How does a small helical protein grip a surface that mixes oily side chains, charged groups and exposed backbone? That is the problem posed by this site on an Rrf2 family transcriptional regulator from an Alphaproteobacteria bacterium. Covering nonpolar surface is generally favorable, but any polar group buried along the way needs a partner to replace water.

Target sequence: MGFLPDRVVLAMKAAFYIAYNGRQDRPVTSAEIVEHFDLKERALEPVLQRLSNEGIIVSIKGPKGGYFVDDPVNTTLKDIVGCFFESATDKTDFPDAFDRILISRVEDGFEKWQDILSATSLQYLCNEARKSHIPTIESPPPLDFVV

Starting minibinder, 75 residues: GKEEKRRRAEELLESAKRRVREKAGGKEDEETQLRIDMLEIMFSMFKFLLSELENEDGQDLLFRAYALIINRLAA

Predicted starting complex, target first:
Amino acid sequence: MGFLPDRVVLAMKAAFYIAYNGRQDRPVTSAEIVEHFDLKERALEPVLQRLSNEGIIVSIKGPKGGYFVDDPVNTTLKDIVGCFFESATDKTDFPDAFDRILISRVEDGFEKWQDILSATSLQYLCNEARKSHIPTIESPPPLDFVV
Amino acid sequence: GKEEKRRRAEELLESAKRRVREKAGGKEDEETQLRIDMLEIMFSMFKFLLSELENEDGQDLLFRAYALIINRLAA
């Protein structure tokens, strides 16, 4: 597919999994994420560290530690992309006034792109998962009804 | 057309990624990877904006601005 960078997609998947399965009193461990997505731990660790540093997920230290999302209603896909992207268009970096005008028009378009991502919160994704009956790691799957 | 501009933009992206990796001396550390991520996100935004434009002059302006930004980010 390649529409978004692989590390950004991994960050979105990890944050969604943590939001859906984790609580402060029962955080999701990195081992659980690695097992669920069949990942290499060294690929996941920098992503979790970045998400934690940027406040997307909360890290709980210690042997019973792990991660949870404390504000899924206000955490969007735009916030997750923002962990891997800083605006590089400081206007002092482009001293030519004509270049600045061109860049300004493109930046307006980038804002439109970012607005699409801001429409989807982690809470929205968790609600969709519940509608699809995806079990949490604490909830057993629904029993099949046998006639 | 749009496909030609997309190809040229991808070529600029790959050149920028090579420059970032060369400046890191071939190290695959997190700082270098974040610079690569930022370049790739910029290309994703370019592809989206390009798909929204039907006017050739607008597409040319978009490409020029993208090239300026990509080269600055790789500097």

The binder's second helix runs past target R7 and R50 and across the target's aromatic F84, F85, F110 and W113. Its third helix meets target L102, I103 and V106. All structures and binding effects described here are computed, and none has been measured. Each mutant is built on and compared with the current lead, initially the starting design.

## Mutant 1

Q: What does L34F+D37Y+L73V do?

A: It is predicted to destabilize the complex severely, and no reliable binding pose emerges. In the current lead, binder L34 rests on target R50 and F84, while binder D37 pairs with target R7. Losing that charge pair and crowding in two rings are plausible causes, but the edits cannot be separated.

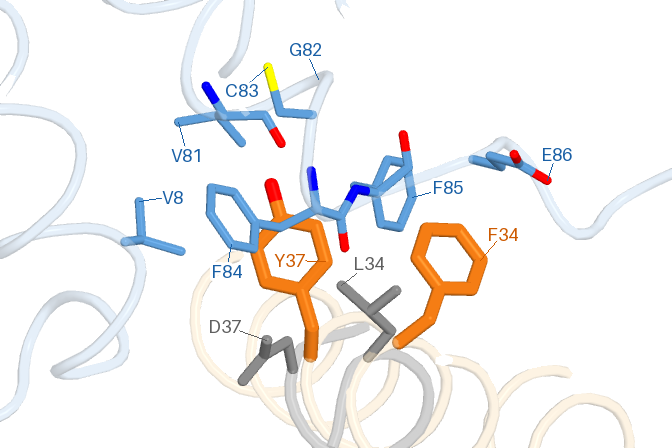
D37Y and L34F overlaid on the earlier pose near target F84, F85 and E86, with old side chains gray, new ones orange and target residues blue. Dashes in these pictures mark polar contacts in a single prediction; the description keeps to bonds found in a majority of the models.

## Mutant 2

Q: How does E30L+I41V+L68A fare?

A: It is expected to hurt badly, leaving the binder's placement uncertain. E30L removes the charge that pairs with target R7, and L68A shortens a contact with target D99. I41V trims a side chain nestled among target P5, V8, V81, F84, F85 and W113. Any of these could contribute.

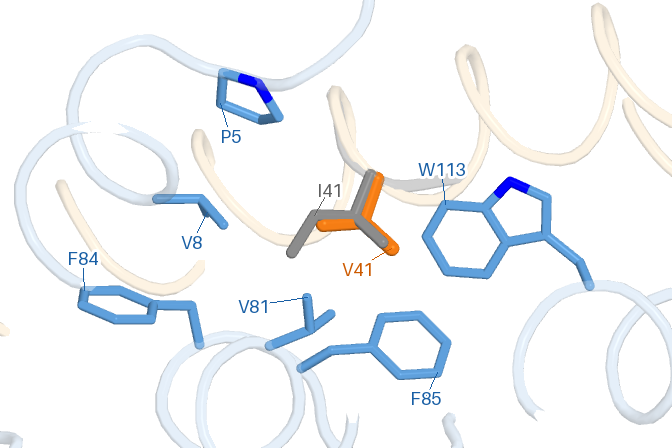
I41V superimposed on the earlier pose, among target V8, V81, F84, F85 and W113.

## Mutant 3

Q: What follows from F48W+R64L+L68Y?

A: The modelled interface deteriorates sharply, with no dependable pose. Binder F48 normally lies on target W113 and I116, and binder L68 on target D99, while binder R64 has no regular partner. The larger rings may not fit, though that is only an inference.

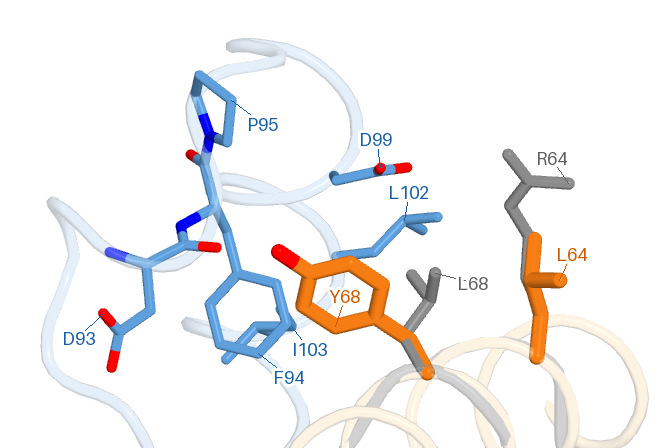
L68Y and R64L placed on the earlier pose, near target F94, D99 and L102.

## Mutant 4

Q: And Q33L+M42Y+R72K?

A: This set is predicted to stabilize the complex and becomes the current lead. Binder Y42 keeps methionine's contacts with target F85 and F110, and adds hydrogen bonds to target E107 and the backbone of target A88. Tyrosine seems suited to this boundary between aromatic surface and polar loop.

Binder K72 stays on target F94, reaches target T92 and hydrogen-bonds to the backbone of target D93. Binder L33 leans on target R7, as glutamine does. The credit belongs to the set.

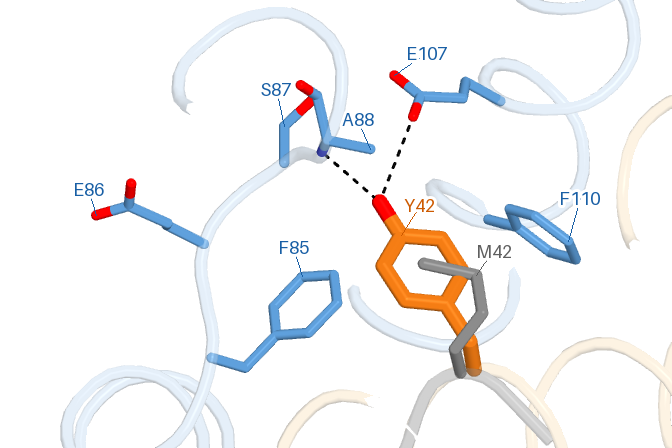
M42Y with target F85, A88, E107 and F110.

## Mutant 5

Q: What happens with F46I+K47M+F48Y?

A: The modelled interface is essentially as good as before, and the edits are not kept. Binder Y48 covers target W113 and I116 as phenylalanine does, suggesting that either ring can serve. Binder I46 settles against target F110, while binder M47 loses lysine's faint touch on the target's N-terminus.

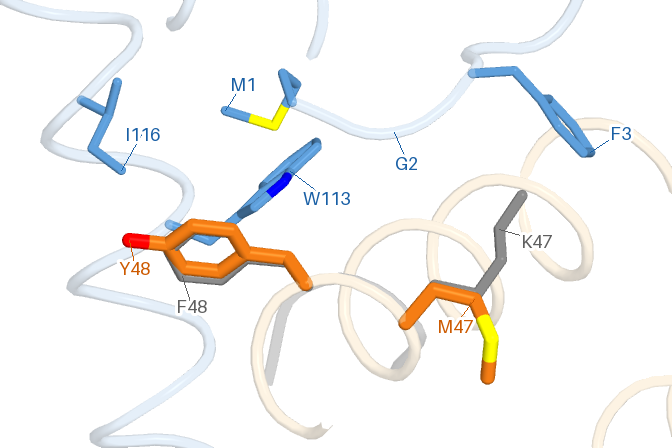
F48Y and K47M with target M1, G2, F3, W113 and I116.

## Mutant 6

Q: What does E30V do on its own?

A: It is predicted to destabilize the complex greatly. In the current lead, binder E30 forms salt bridges with target R7 and R50, whereas valine finds no lasting contact. As a lone edit, it points to the value of a negative charge beside these arginines.

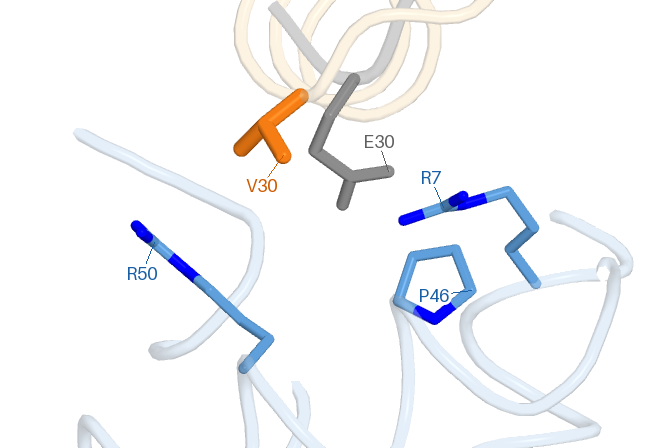
E30V with target R7, P46 and R50.

## Mutant 7

Q: How about E30V+E40K+I69V?

A: This is expected to hurt severely, and no convincing pose is found. The acid facing the target's arginines is gone again, which may be explanation enough. Reversing the charge beside target P5 and shortening the side chain on target A88 and I103 have unknown separate effects.

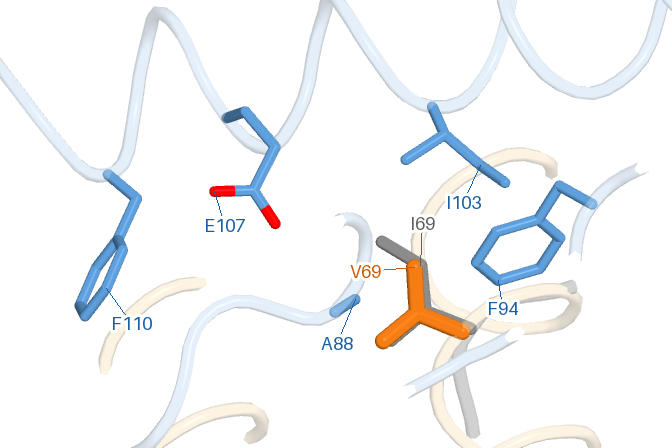
I69V with target A88, F94, I103 and F110.

## Mutant 8

Q: What is the effect of K47L?

A: The modelled interface improves, and K47L joins the current lead. Lysine only grazes target M1, G2 and F3, and leucine only grazes F3. Elsewhere, binder L73 gains contact with target K91. A neutral, helix-favoring residue may suit this edge, but such light contacts do not really explain the gain.

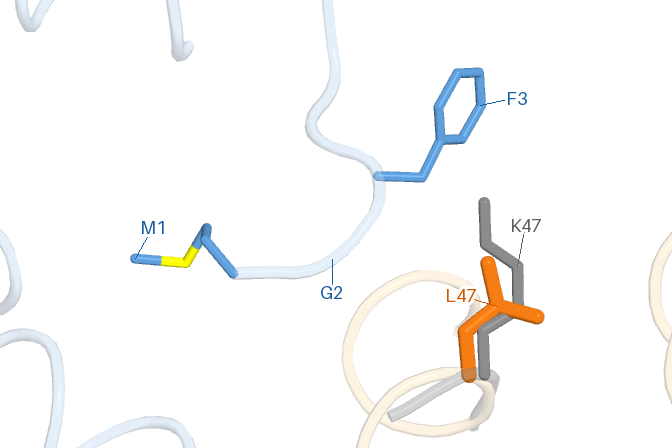
K47L beside target M1, G2 and F3.

## Mutant 9

Q: Where does E40V+S44T+F48T take the design?

A: The modelled interface deteriorates greatly. Binder T44 preserves the hydrogen bond to the backbone of target F3, and binder V40 touches target L4 and P5. Binder T48 hydrogen-bonds to target W113 but gives up phenylalanine's reach to target K112 and I116. Lost coverage may matter, as may placing three beta-branched residues, which are relatively poor helix formers, in one helix.

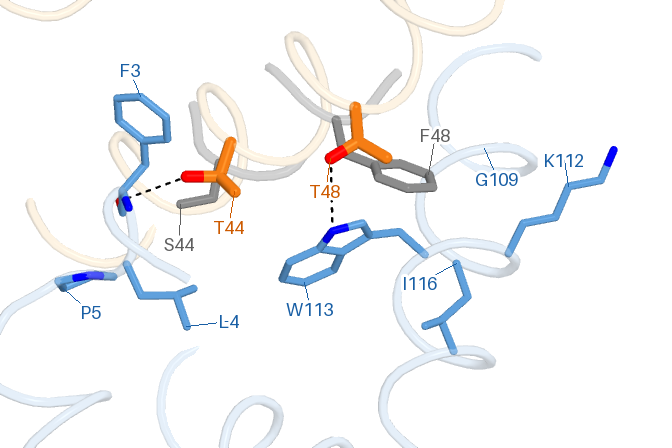
S44T and F48T with target F3, K112, W113 and I116.

## Mutant 10

Q: What comes of Y42F+L61A+L62F?

A: It is predicted to destabilize the complex strongly. Binder F42 still meets target F85 and F110 but has no hydroxyl for target A88 and E107. Binder A61 scarcely reaches target L102, and binder F62 trades target F110 for R105. Both polar and nonpolar losses may contribute.

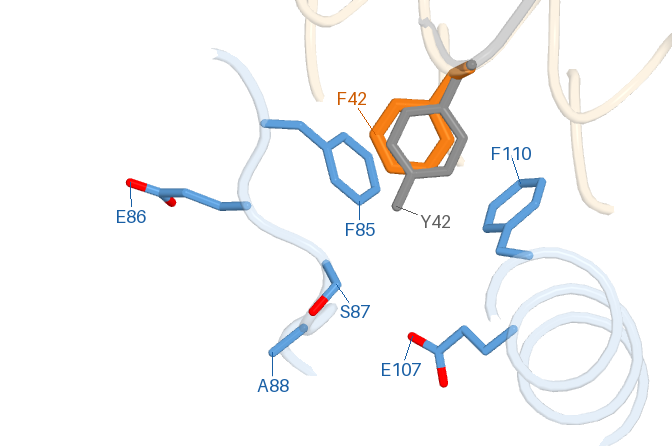
Y42F near target F85, A88, E107 and F110.

## Mutant 11

Q: How does the complex respond to E30A+E40R+A65L?

A: These edits are expected to hurt greatly, and the binder cannot be placed with confidence. E30A removes a salt bridge to target R7, and E40R adds positive charge beside target P5. Binder A65 already touches target I103 and V106, so leucine may lack room there.

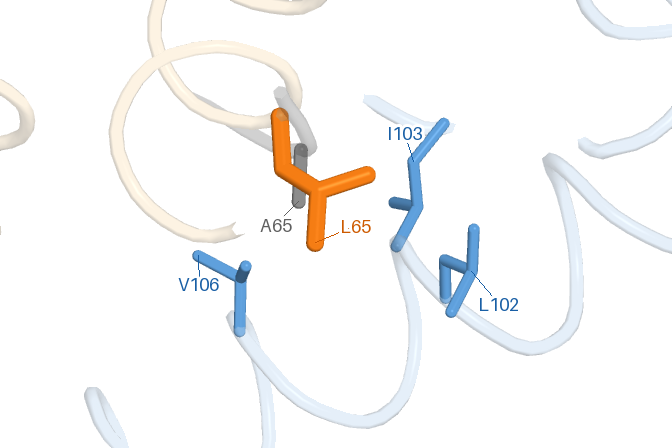
A65L facing target L102, I103 and V106.

## Mutant 12

Q: What about L49V?

A: Predicted stability is about unchanged, so the current lead keeps L49. Valine reaches the same target residues, G109 and F110, although some contacts elsewhere lapse. This position appears to tolerate a smaller aliphatic group.

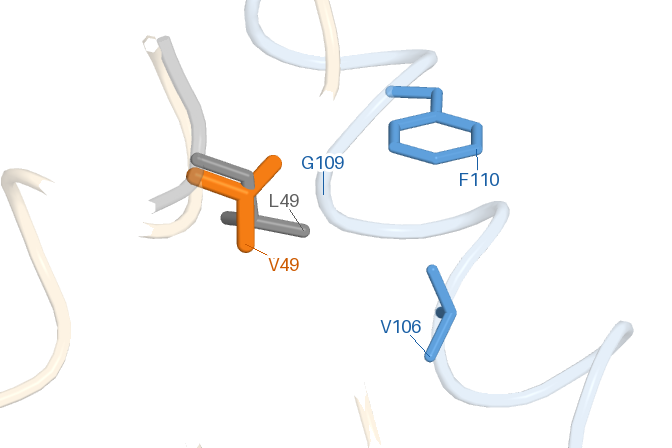
L49V with target V106, G109 and F110.

## Mutant 13

Q: What does Y42F do alone?

A: The modelled interface deteriorates sharply. The ring still lies against target F85, A88 and F110, but the hydrogen bonds to target E107 and the A88 backbone disappear, as does nearby packing on target K91. Only a hydroxyl has been removed, which suggests that it anchors the binder to this loop.

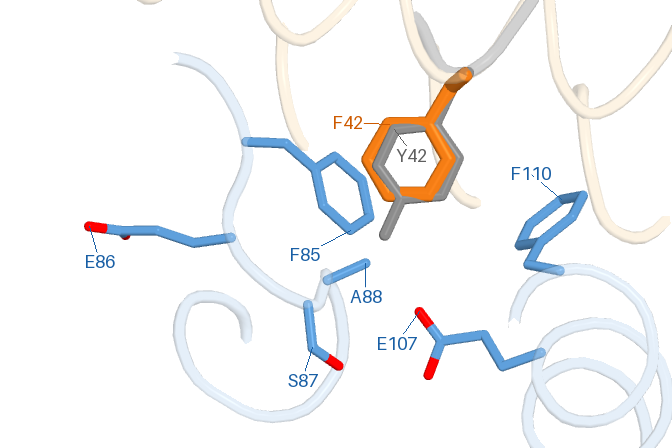
Y42F among target F85, A88, E107 and F110.

## Mutant 14

Q: What results from I41N+F46L+L49F?

A: The combination is predicted to destabilize the complex severely, with no trustworthy pose. I41N puts a polar amide into the oily pocket around target V8, V81, F84 and F85, a likely penalty. The other edits, both near target F110, may share the blame.

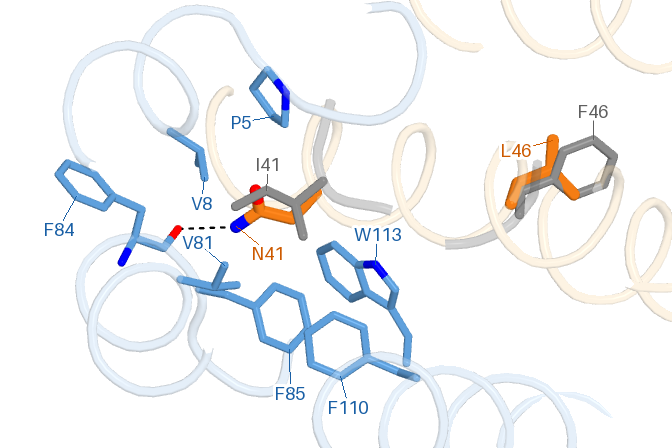
I41N and F46L with target V8, V81, F84, F85, F110 and W113.

## Mutant 15

Q: How does Y42F+L62Y+K72G compare?

A: It is expected to hurt badly. The hydrogen bonds from binder Y42 vanish again, which could suffice. Binder Y62 also loses target F110, and binder G72 makes a backbone hydrogen bond to target T92 but has no side chain to lay on target F94.

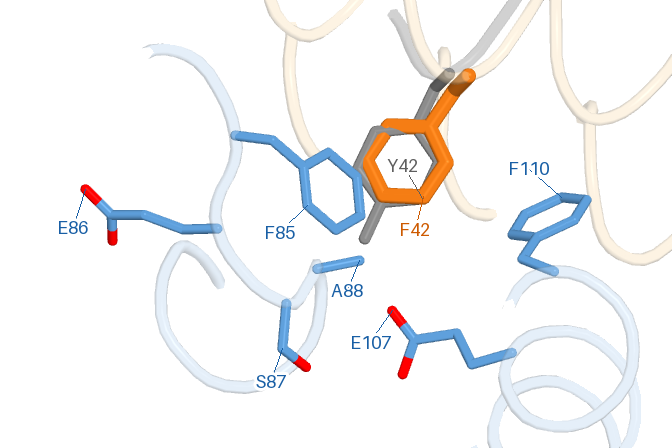
Y42F beside the target's F85 to A88 loop, E107 and F110.

## Mutant 16

Q: What does E52F bring?

A: The modelled interface deteriorates. Neither side chain contacts the target consistently, so there is no direct explanation. Elsewhere, binder Y42 and I69 lose packing on target A88, while binder R64 gains a salt bridge with target D99, hinting at a shift in how the binder sits.

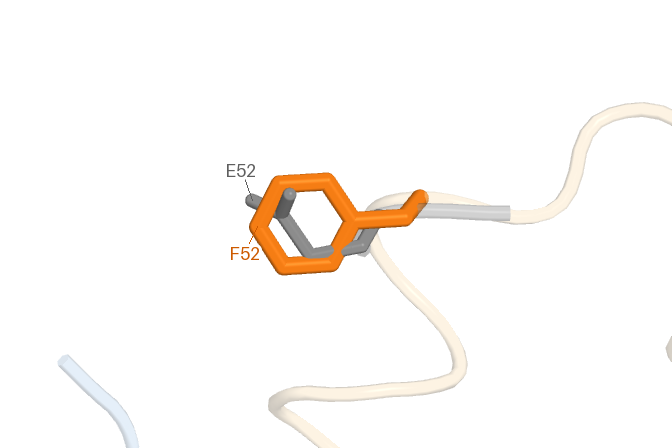
E52F, with no target residue near enough to be drawn.

## Mutant 17

Q: And the isomer swaps L34I+L49I+L73I?

A: They are predicted to destabilize the complex. Binder I34 largely withdraws from target R50 and F84, binder I73 loses target K91, and binder I49 keeps leucine's partners. The salt bridge from binder E30 to target R7 lapses as one forms from binder D37 to target R50. Branching closer to the backbone may alter the fit even at equal size.

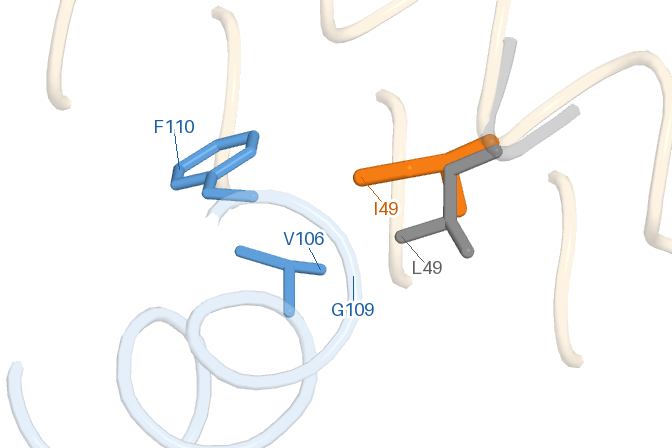
L49I with target V106, G109 and F110.

## Mutant 18

Q: What happens with M38S+G58D+L73A?

A: This set is expected to help, and all three edits enter the current lead. Where binder M38 rests on target E86 and K91, serine lies against target F85, makes a backbone-to-backbone hydrogen bond with target F84 and bonds to the backbone of target E86. Binder L34 also gains target F85 and E86, so the smaller residue may let helix and loop draw closer.

Binder D58 has no steady partner, and binder A73 just brushes target A88. The gain, which cannot be assigned to one edit, comes despite losing the links from binder E30 to target R7 and from binder Y42 to target E107.

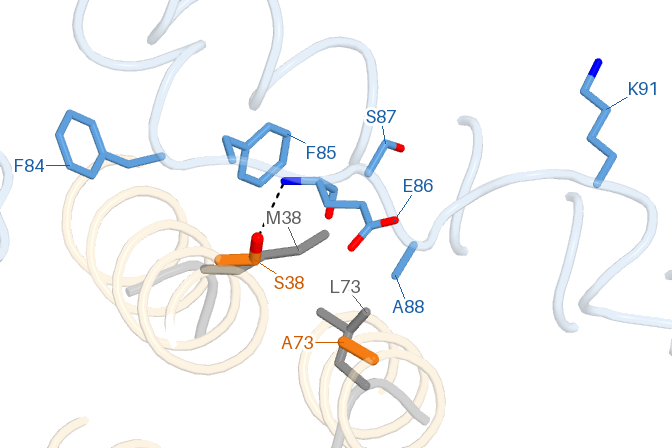
M38S and L73A with target F84, F85, E86, A88 and K91.

## Mutant 19

Q: How does M45F fare?

A: It is predicted to destabilize the complex and is set aside. Binder M45 fits among target F85, F110 and W113, whereas phenylalanine exchanges F85 for target G109. Binder I41 also loses target V81, and binder F48 loses target I116. The rigid ring may disturb packing that flexible methionine accommodates.

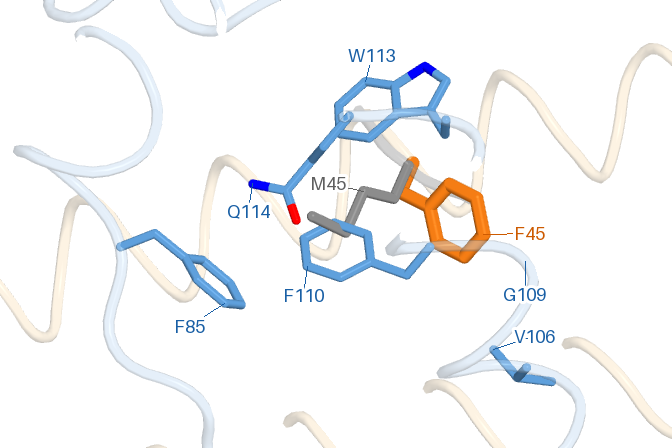
M45F with target F85, G109, F110 and W113.

## The design and its site

The best design overall is mutant 18, which carries Q33L+M38S+M42Y+K47L+G58D+R72K+L73A. Its interface is confidently modelled, and it is predicted to form a far more stable complex than the starting design.

Final sequence: GKEEKRRRAEELLESAKRRVREKAGGKEDEETLLRIDSLEIYFSMFLFLLSELENEDDQDLLFRAYALIINKAAA

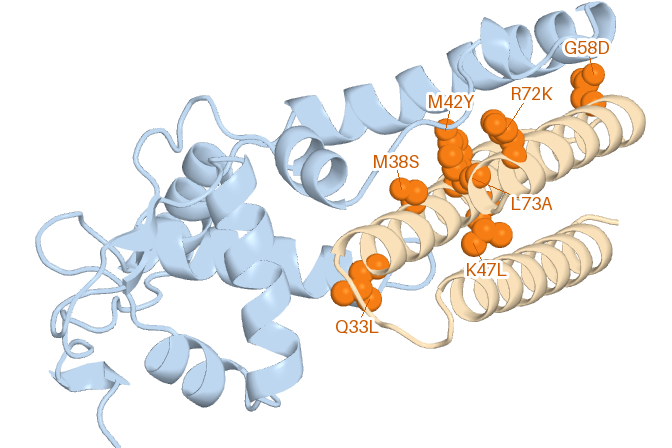
The whole final complex, with the target pale blue, the binder pale orange and side chains that differ from the start as orange spheres.

The predictions favor a nonpolar core on the binder's second helix: I41 in the pocket by target V8, V81 and F84, flexible M45 among the target's aromatics, and a ring at binder position 48 over target W113 and I116. Leucine or valine serves at binder position 49. On the third helix, binder L61, A65 and I69 cover target L102, I103 and V106. The preferences at these three positions, and at 41 and 48, rest on contacts and combined edits only.

Around that core, the predictions favor well-placed polar groups. The clearest are an acid at binder position 30, facing target R7 or R50, and tyrosine at binder position 42, bonding to the backbone of target A88. Less directly supported are binder D37 against target R7, a small S38 against the target's loop backbone, and binder K72 beside target D93. Leucine is preferred to lysine at binder position 47.

They disfavor stripping the binder of the E30 charge or the Y42 hydroxyl, and placing phenylalanine at its positions 45 or 52. More tentatively, they also disfavor a polar residue at binder position 41 and several added beta-branched residues along the second helix.